The target is a DUF1579 domain-containing protein from a Pseudomonadota bacterium: MRYLPTVLFGLTLSFAAHADATGTWKGYGEWAFQGSGVPCEMTMRYDESEAELKRLGGFFECGIVALHSDPLTWAKKDGALFLGDDASGTISENGFASREDYGDGVHIETKFNREGPVADYEERWINEKNVEIYKISGRLKLEGLRERP

The starting design was an 80-residue minibinder: VPIFPKKDPRNPFIEIRDLTPENRAFLREVLESPDPRITLRQLLSVIGVPVGDRPLSPDVVFDVGIDDDGEFVVRPGRAQ

The two are predicted to dock like this:
Amino acid sequence: MRYLPTVLFGLTLSFAAHADATGTWKGYGEWAFQGSGVPCEMTMRYDESEAELKRLGGFFECGIVALHSDPLTWAKKDGALFLGDDASGTISENGFASREDYGDGVHIETKFNREGPVADYEERWINEKNVEIYKISGRLKLEGLRERP
Amino acid sequence: VPIFPKKDPRNPFIEIRDLTPENRAFLREVLESPDPRITLRQLLSVIGVPVGDRPLSPDVVFDVGIDDDGEFVVRPGRAQ
Repeated sequence: MRYLPTVLFGLTLSFAAHADATGTWKGYGEWAFQGSGVPCEMTMRYDESEAELKRLGGFFECGIVALHSDPLTWAKKDGALFLGDDASGTISENGFASREDYGDGVHIETKFNREGPVADYEERWINEKNVEIYKISGRLKLEGLRERP
Repeated sequence: VPIFPKKDPRNPFIEIRDLTPENRAFLREVLESPDPRITLRQLLSVIGVPVGDRPLSPDVVFDVGIDDDGEFVVRPGRAQ
């Protein structure tokens, strides 16, 4: 556990990187379609502060297919996530659940359930008839200082 | 012909990197059709995911297009 140092004596170090979603998370999972799936290598990058959850990006390599996630920033208020004025999810020290609209009636539901340096990740794409188009899910581990800007 | 620009900020597109000649020809035929969409079963066939006779929802479709570089991409589309 690593604490950001302060000037006061007797202050304990804390591990900010283990207390929230900040960092590069890598692992393996599956891109699934109604019971059939493709193994994936998965990378997600987040930057979480007191006021915001920022997705910096994502990249999933699933067989012959690559999927990209664009950056997106949610505001944090009292355990809730917001996109502008729209309540878009929940967040705690154990991770987050979020929703974002893609367009054409399609929306994305994401869950990031963290236990220390390990997280279960799930991303569901859902159409306007409430049918799951596909799901990406996996187990991610916090990577060290190999992060690049 | 539908074009899916890479600069669209709501465009997490599905890149297919190793299309066989047969699958490339199939997607070209779809792209040139009046309704350039494929079913979930067709997508799974293109990317090599076996499903056998298992029923799949007919409400899951994908729009077929090209990106700014002229490469095939697919995106989730509105159900029929």

The site lay across the target's strands and their connecting loops. The binder's first strand paired with the target's backbone at Ile64 and Ala66, and its second helix rested on the target's Trp31 and Phe33. Its later strands met the target's Trp125, Ile133 and Tyr134, while its tail reached Asp104, Glu128 and Lys129. All structures and binding effects here are a model's predictions, not measurements.

The first step swapped the binder's Arg78 to His and Gln80 to Leu. Arg78 had formed a salt bridge with the target's Asp104, and Gln80 had grazed Lys129. Modeled binding appeared unaffected. His78 still lay against Asp104 without the bridge, and Leu80 made a backbone hydrogen bond to Lys129. Either the bridge mattered little here or its loss was offset. The starting sequence remained the working design.

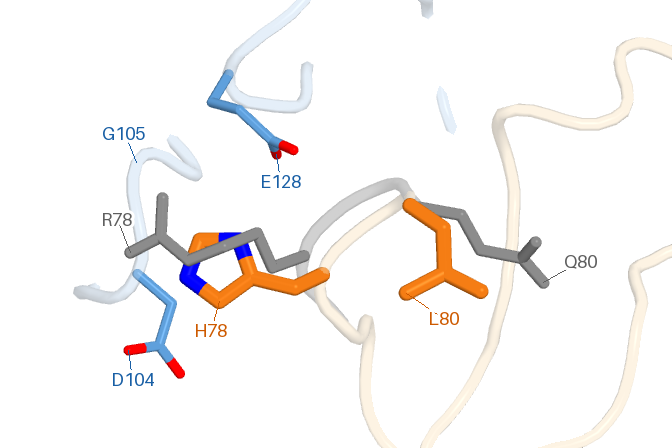
Arg78 to His and Gln80 to Leu, with old side chains gray, new ones orange, and the target's Asp104, Gly105 and Glu128 blue. Only one of the repeated predictions is pictured each time, with dashes for its possible hydrogen bonds; the text goes by what most predictions agree on, which may be fewer bonds.

Next came Phe13 to Trp, Val60 to Ala and Ala79 to Ser. Phe13 had skimmed the target's Ala66 to His68, Val60 had rested on Ile133, and Ala79 had touched Lys129 while its backbone bonded to Glu128. With these swaps in place, predicted binding was about the same. Trp13 gained packing and a backbone bond with His68, Ala60 still reached Ile133, and Ser79 added a hydrogen bond to Glu128. The extra contacts brought no net benefit, and the swaps were dropped.

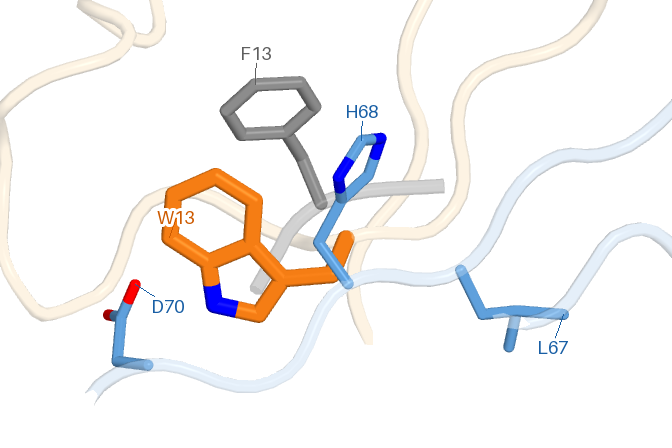
Phe13 to Trp, beside the target's Leu67, His68 and Asp70.

Ile14 to Leu, Leu43 to Phe and Leu44 to Phe followed. Ile14, in the first strand, had sat on the target's Trp31, Val65 and Leu67. In the helix, Leu44 had touched Phe33, while Leu43 had no lasting partner. The variant was predicted to bind less favorably and was discarded. Leu14 traded Val65 for Tyr134, and both new rings reached Phe33. The helix may have become crowded, or the strand may have missed its β-branched isoleucine.

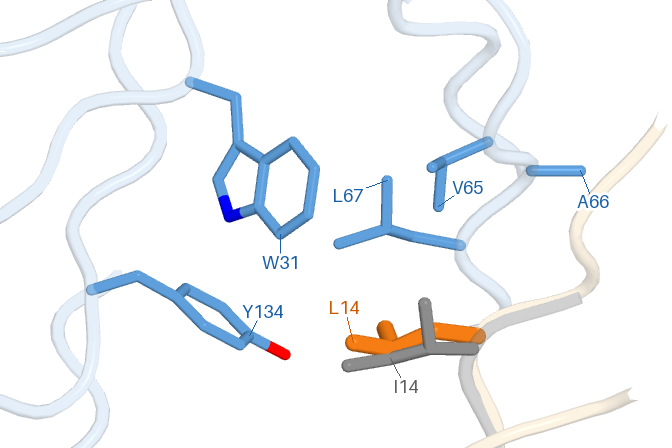
Ile14 to Leu, among the target's Trp31, Val65, Leu67 and Tyr134.

The next step paired Val51 to Gln with Pro76 to Met. Val51 had brushed the target's Ser36, and Pro76, in the fourth strand, had packed against Trp125 and Ile133. The predicted interface was likely worse than the working design's. Gln51 stayed marginal and Met76 added Tyr134, but the binder's Ala79 slipped off the target's Lys129. Losing proline's rigidity may have loosened the tail, though the swaps were not separated.

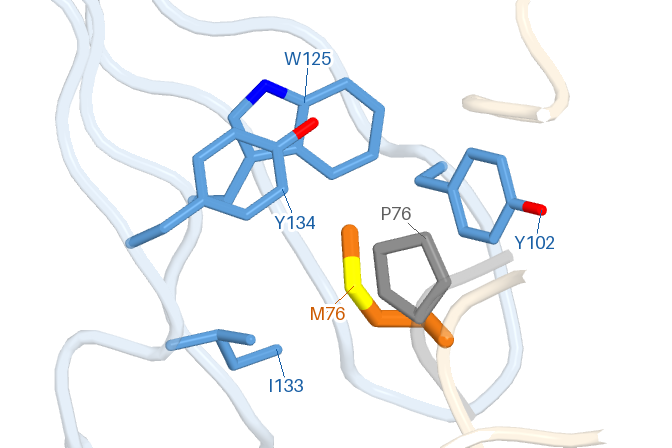
Pro76 to Met, with the target's Tyr102, Trp125, Ile133 and Tyr134.

Three loop swaps were then combined: Arg10 to Lys, Leu56 to Asn and Ala79 to Lys. Arg10 had lain against the target's Tyr102 and bonded to its backbone, Leu56 had grazed Gln34, and Ala79 had held Glu128 and Lys129. Predicted binding was impaired. Neither Lys10 nor Asn56 found a stable partner, and Lys79 touched Glu128 without the backbone bond. Keeping the charge at position 10 had not preserved its contacts, but any of these losses could have been responsible.

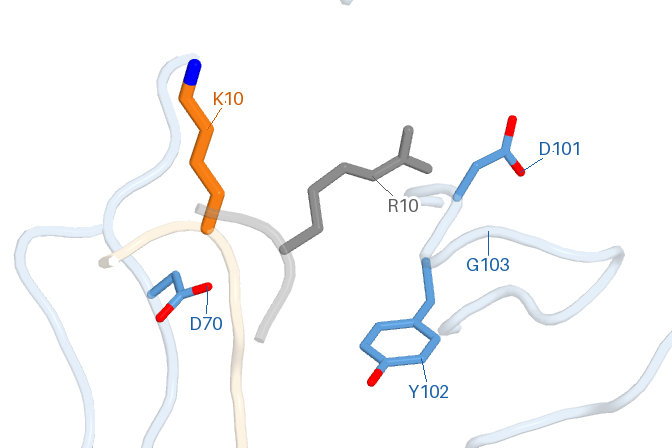
Arg10 to Lys, near the target's Asp70, Tyr102 and Gly103.

Ile47 to Ser was tried alone. This helix residue had nestled against the target's Trp31, Phe33, Ile64 and Val65. The swap appeared to compromise binding in the model. Serine lost both aromatic partners and only skimmed the other two, probably being too short and polar to cover this greasy patch. Isoleucine stayed.

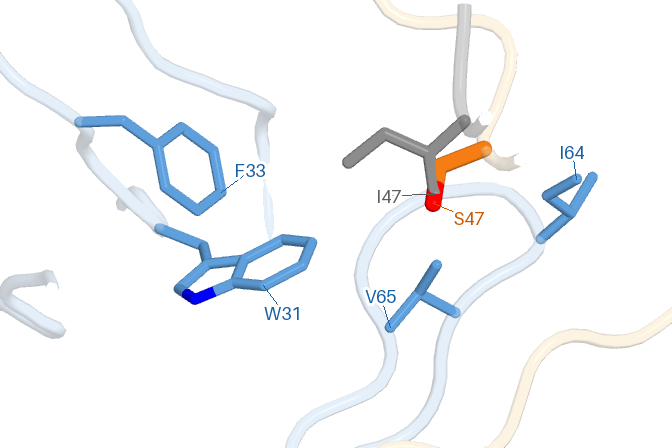
Ile47 to Ser, facing the target's Trp31, Phe33, Ile64 and Val65.

Pro9 to His changed a loop residue that had only brushed the target's Asp70. Modeled binding appeared unaffected. Histidine was just as peripheral, suggesting that this position contributed little, and the working design kept its proline.

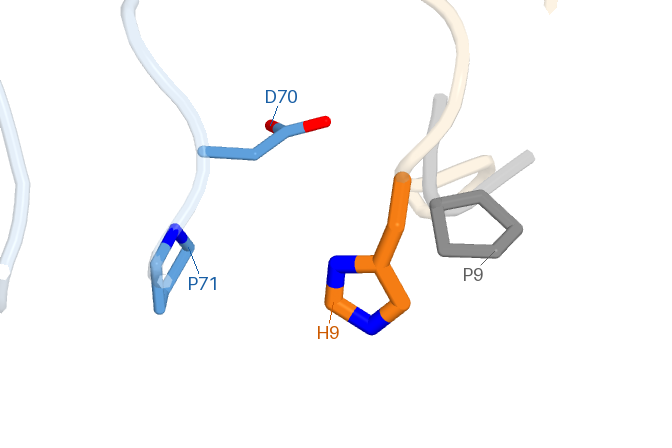
Pro9 to His, beside the target's Asp70 and Pro71.

Asp18 to Phe came with Pro76 to Leu. Asp18, just past the first strand, had touched the target's Ile64, and Pro76 had rested on Trp125 and Ile133. With this pair in place, predicted binding was weaker. Phe18 found no new partner. Leu76 added Val106, but the binder's Phe62 left the target's Ile133, and its Asp59 lost a backbone bond to Asn127. A bulkier residue at 76 may have displaced its neighbors, although Phe18 could share the blame.

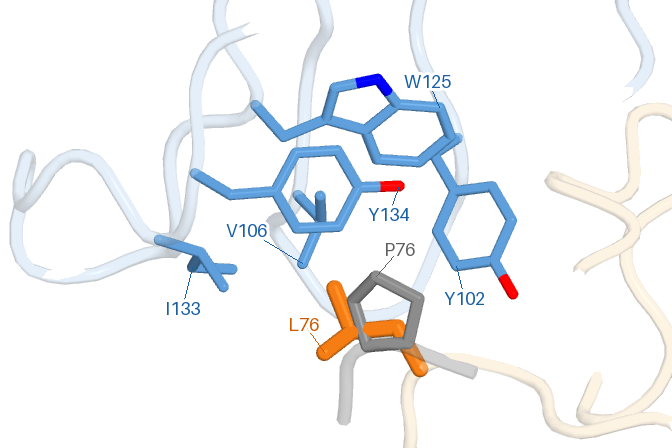
Pro76 to Leu, among the target's Val106, Trp125, Ile133 and Tyr134.

Leu44 to Met and Gln80 to Arg were tested next. Leu44 had leaned on the target's Phe33, and Gln80 had hardly reached Lys129. The variant was computed to bind about as favorably as the working design and was not kept. Both new residues reproduced the old contacts, so a flexible hydrophobic chain seemed adequate at 44, and the terminus seemed indifferent.

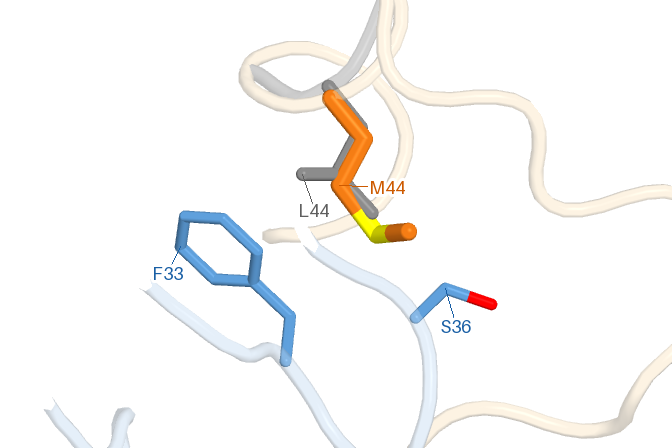
Leu44 to Met, with the target's Phe33 and Ser36.

The following step swapped Ser57 to Asp and Val60 to Ile in one loop. Ser57 had made a backbone hydrogen bond to the target's Gln34, and Val60 had packed against Ile133. The predicted interface was likely better, and this became the working design. Asp57 gave up Gln34 and merely grazed Val131, Ile60 stayed on Ile133, and the binder's Pro76 gained the target's Tyr134. Isoleucine may have filled the space more snugly, but several contacts were lost, and the rest do not clearly explain the gain.

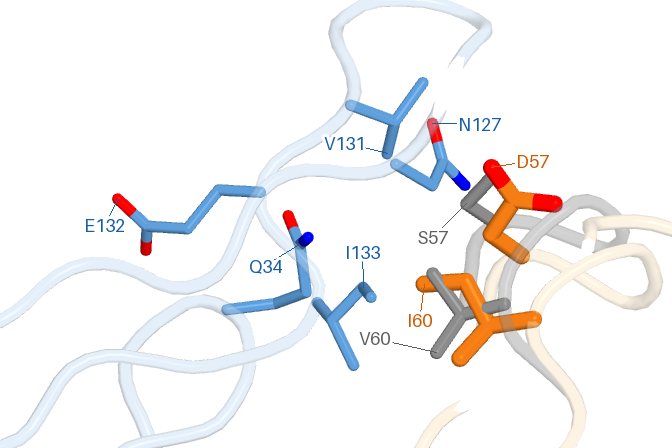
Ser57 to Asp and Val60 to Ile, near the target's Gln34, Val131 and Ile133.

Asn11 to Arg altered a loop residue that had scarcely touched the target's Asp70. Predicted binding was improved, and the swap was carried forward. Arg11 packed against Asp70 and formed a salt bridge with it. The binder's neighboring Pro12 settled onto the target's His68 and Ser69 and made a backbone bond to Tyr102, although the binder's Phe13 lost one to His68. A long, positive side chain probably helped seat the loop against this acidic spot.

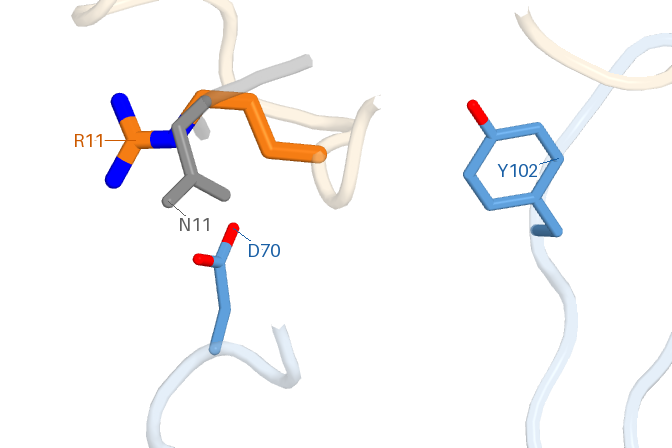
Asn11 to Arg, with the old binder laid onto the new pose, by the target's Asp70 and Tyr102.

Arg10 to Glu then reversed the charge next door, where arginine had rested on the target's Tyr102. The swap appeared neutral in the model and was not adopted. Glu10 only skimmed Asp70, but the binder's Arg11 took over the target's Tyr102 and formed a salt bridge with Asp104. The second arginine seemed able to cover for the first.

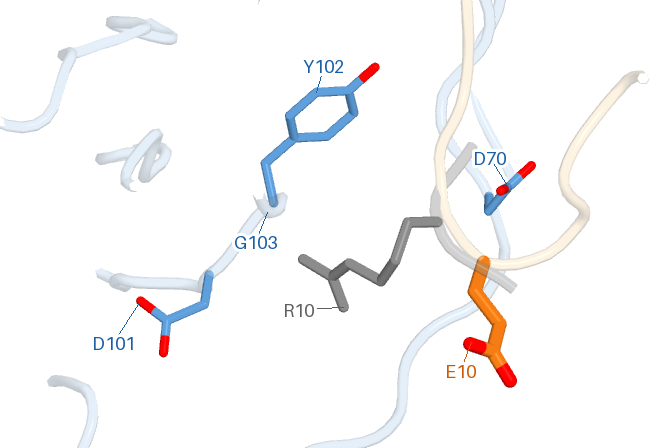
Arg10 to Glu, near the target's Asp70, Tyr102 and Gly103.

Ala79 to Val enlarged the tail residue that had touched the target's Lys129 and bonded through its backbone to Glu128. In the model this appeared to impair binding. Valine packed against Asn127, Glu128 and Lys129 but lost the bond, and the binder's Pro12 lost contacts too. Since serine had kept that bond and lysine had not, a small side chain probably let the backbone approach closely enough. Alanine stayed.

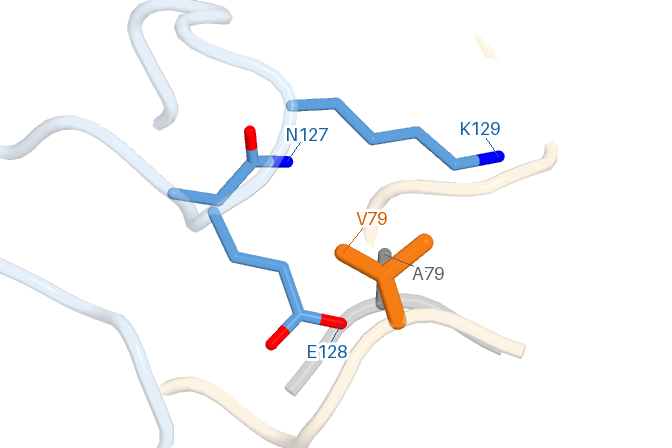
Ala79 to Val, against the target's Asn127, Glu128 and Lys129.

Phe13 to Met, Ile16 to Phe and Gly77 to Ala came together. Phe13 had lightly touched the target's Ala66 to His68 and Tyr102, Ile16 had packed on Ile64, and Gly77 had grazed Asp104 and Val106. With all three in place, predicted binding was stronger, and they entered the working design. Met13 and Ala77 stayed marginal, while Phe16 shifted to Val65. The binder's Ile47 left the target's Ile64 and Val65, but its Arg78 gained a backbone bond with Asp104. Alanine may have stiffened the tail, though no single swap could be credited.

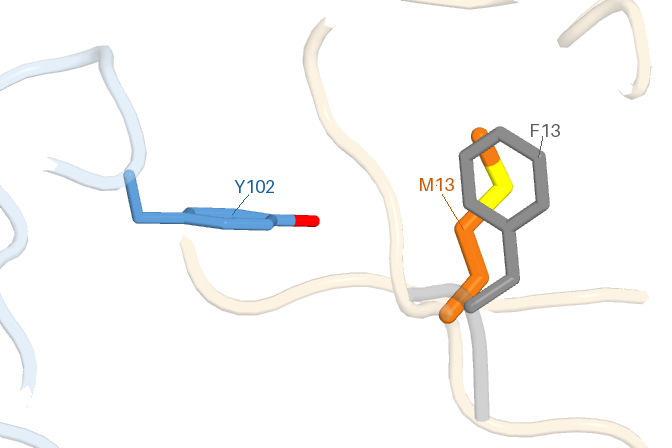
Phe13 to Met, beside the target's Tyr102.

Met13 to Arg revisited that loose contact near the target's His68 and Tyr102. The variant was predicted to bind about as favorably, so methionine stayed. Arg13 made a salt bridge with Asp70 and a backbone bond with His68, and packed against Tyr102 and Trp125. However, it came near the target's like-charged Arg55, and the binder's Pro12 lost His68 and Trp125. Gains and losses plausibly canceled.

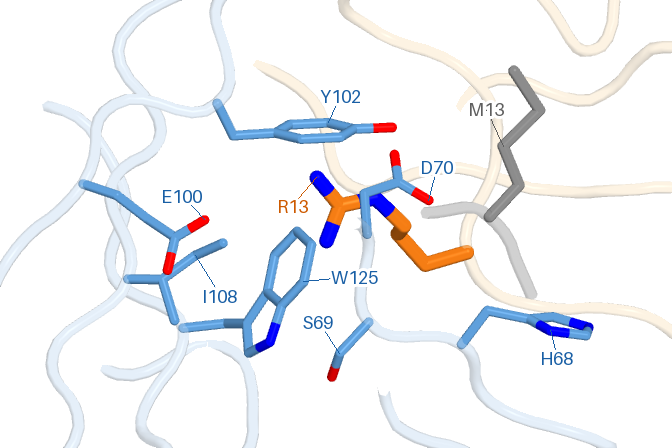
Met13 to Arg, among the target's His68, Asp70, Tyr102 and Trp125.

Pro76 to Ile was made alone. By then the proline sat among the target's Tyr102, Val106, Trp125, Ile133 and Tyr134. The predicted interface was likely far worse. Isoleucine lost Tyr102 and Val106, and the binder's Arg10, Pro12 and Ile14 also shed contacts. Together with the methionine and leucine variants, this suggested that the pocket suited proline's compact ring and fixed backbone, and that hydrophobicity was not enough.

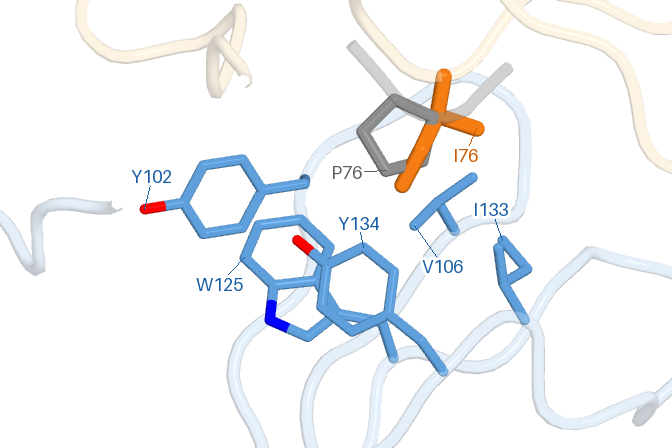
Pro76 to Ile, with the target's Tyr102, Val106, Trp125, Ile133 and Tyr134.

Another step combined Arg10 to Asn, Arg11 to Val and Arg78 to Pro. Arg10 had held the target's Tyr102 and Gly103, and Arg11 had rested on Asp70. Arg78 had made salt bridges with Asp104 and Glu128, plus backbone bonds to Asp104. Predicted binding was severely impaired. Asn10 and Val11 only grazed Asp70 and Tyr102, and Pro78, lacking both a charge and a backbone NH, merely touched Asp104. No arginine remained in the loop to compensate, and the tail had probably lost its anchor too, but the individual costs were not resolved.

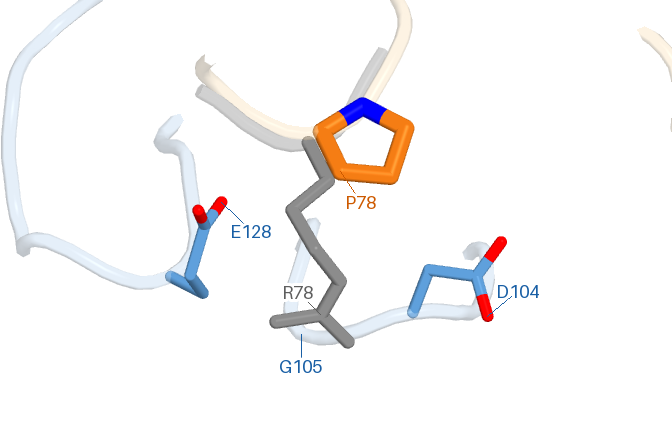
Arg78 to Pro, near the target's Asp104, Gly105 and Glu128.

The best design overall carried Asn11 to Arg, Phe13 to Met, Ile16 to Phe, Ser57 to Asp, Val60 to Ile and Gly77 to Ala. It was predicted to bind far better than the start, with a confidently modeled interface.

Its sequence was: VPIFPKKDPRRPMIEFRDLTPENRAFLREVLESPDPRITLRQLLSVIGVPVGDRPLDPDIVFDVGIDDDGEFVVRPARAQ

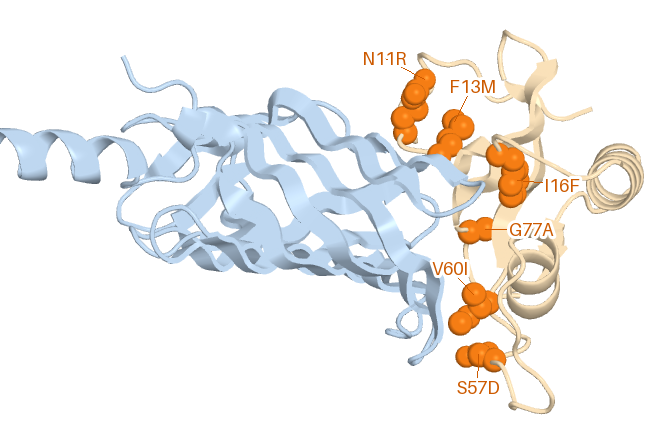
The final complex, with the target pale blue, the binder pale orange and side chains that differ from the start as orange spheres.

The predictions favored a binder that paired its first strand with the target's backbone at Ile64 and Ala66 and covered two hydrophobic patches. On one, the binder's Ile14, Leu44 and Ile47 met the target's Trp31 and Phe33. On the other, its Ile60, Phe62 and Pro76 gathered around the target's Ile133 and Tyr134. The clearest preferences were for proline at 76 and a substantial nonpolar side chain at 47.

Around these patches, the predictions favored arginine at binder position 11 facing the target's Asp70, although their salt bridge did not persist in the final model. They also favored a small residue at 79, whose backbone could reach the target's Glu128. The binder's Arg10 and Arg78 were well engaged, yet each had been replaceable in an earlier setting, and positions 9, 13 and 80 seemed tolerant. The changes to avoid were larger residues at 76 or 79, a small polar one at 47, and stripping the arginines from 10, 11 and 78 together. Extra contacts at one position often brought no predicted gain when others were lost nearby.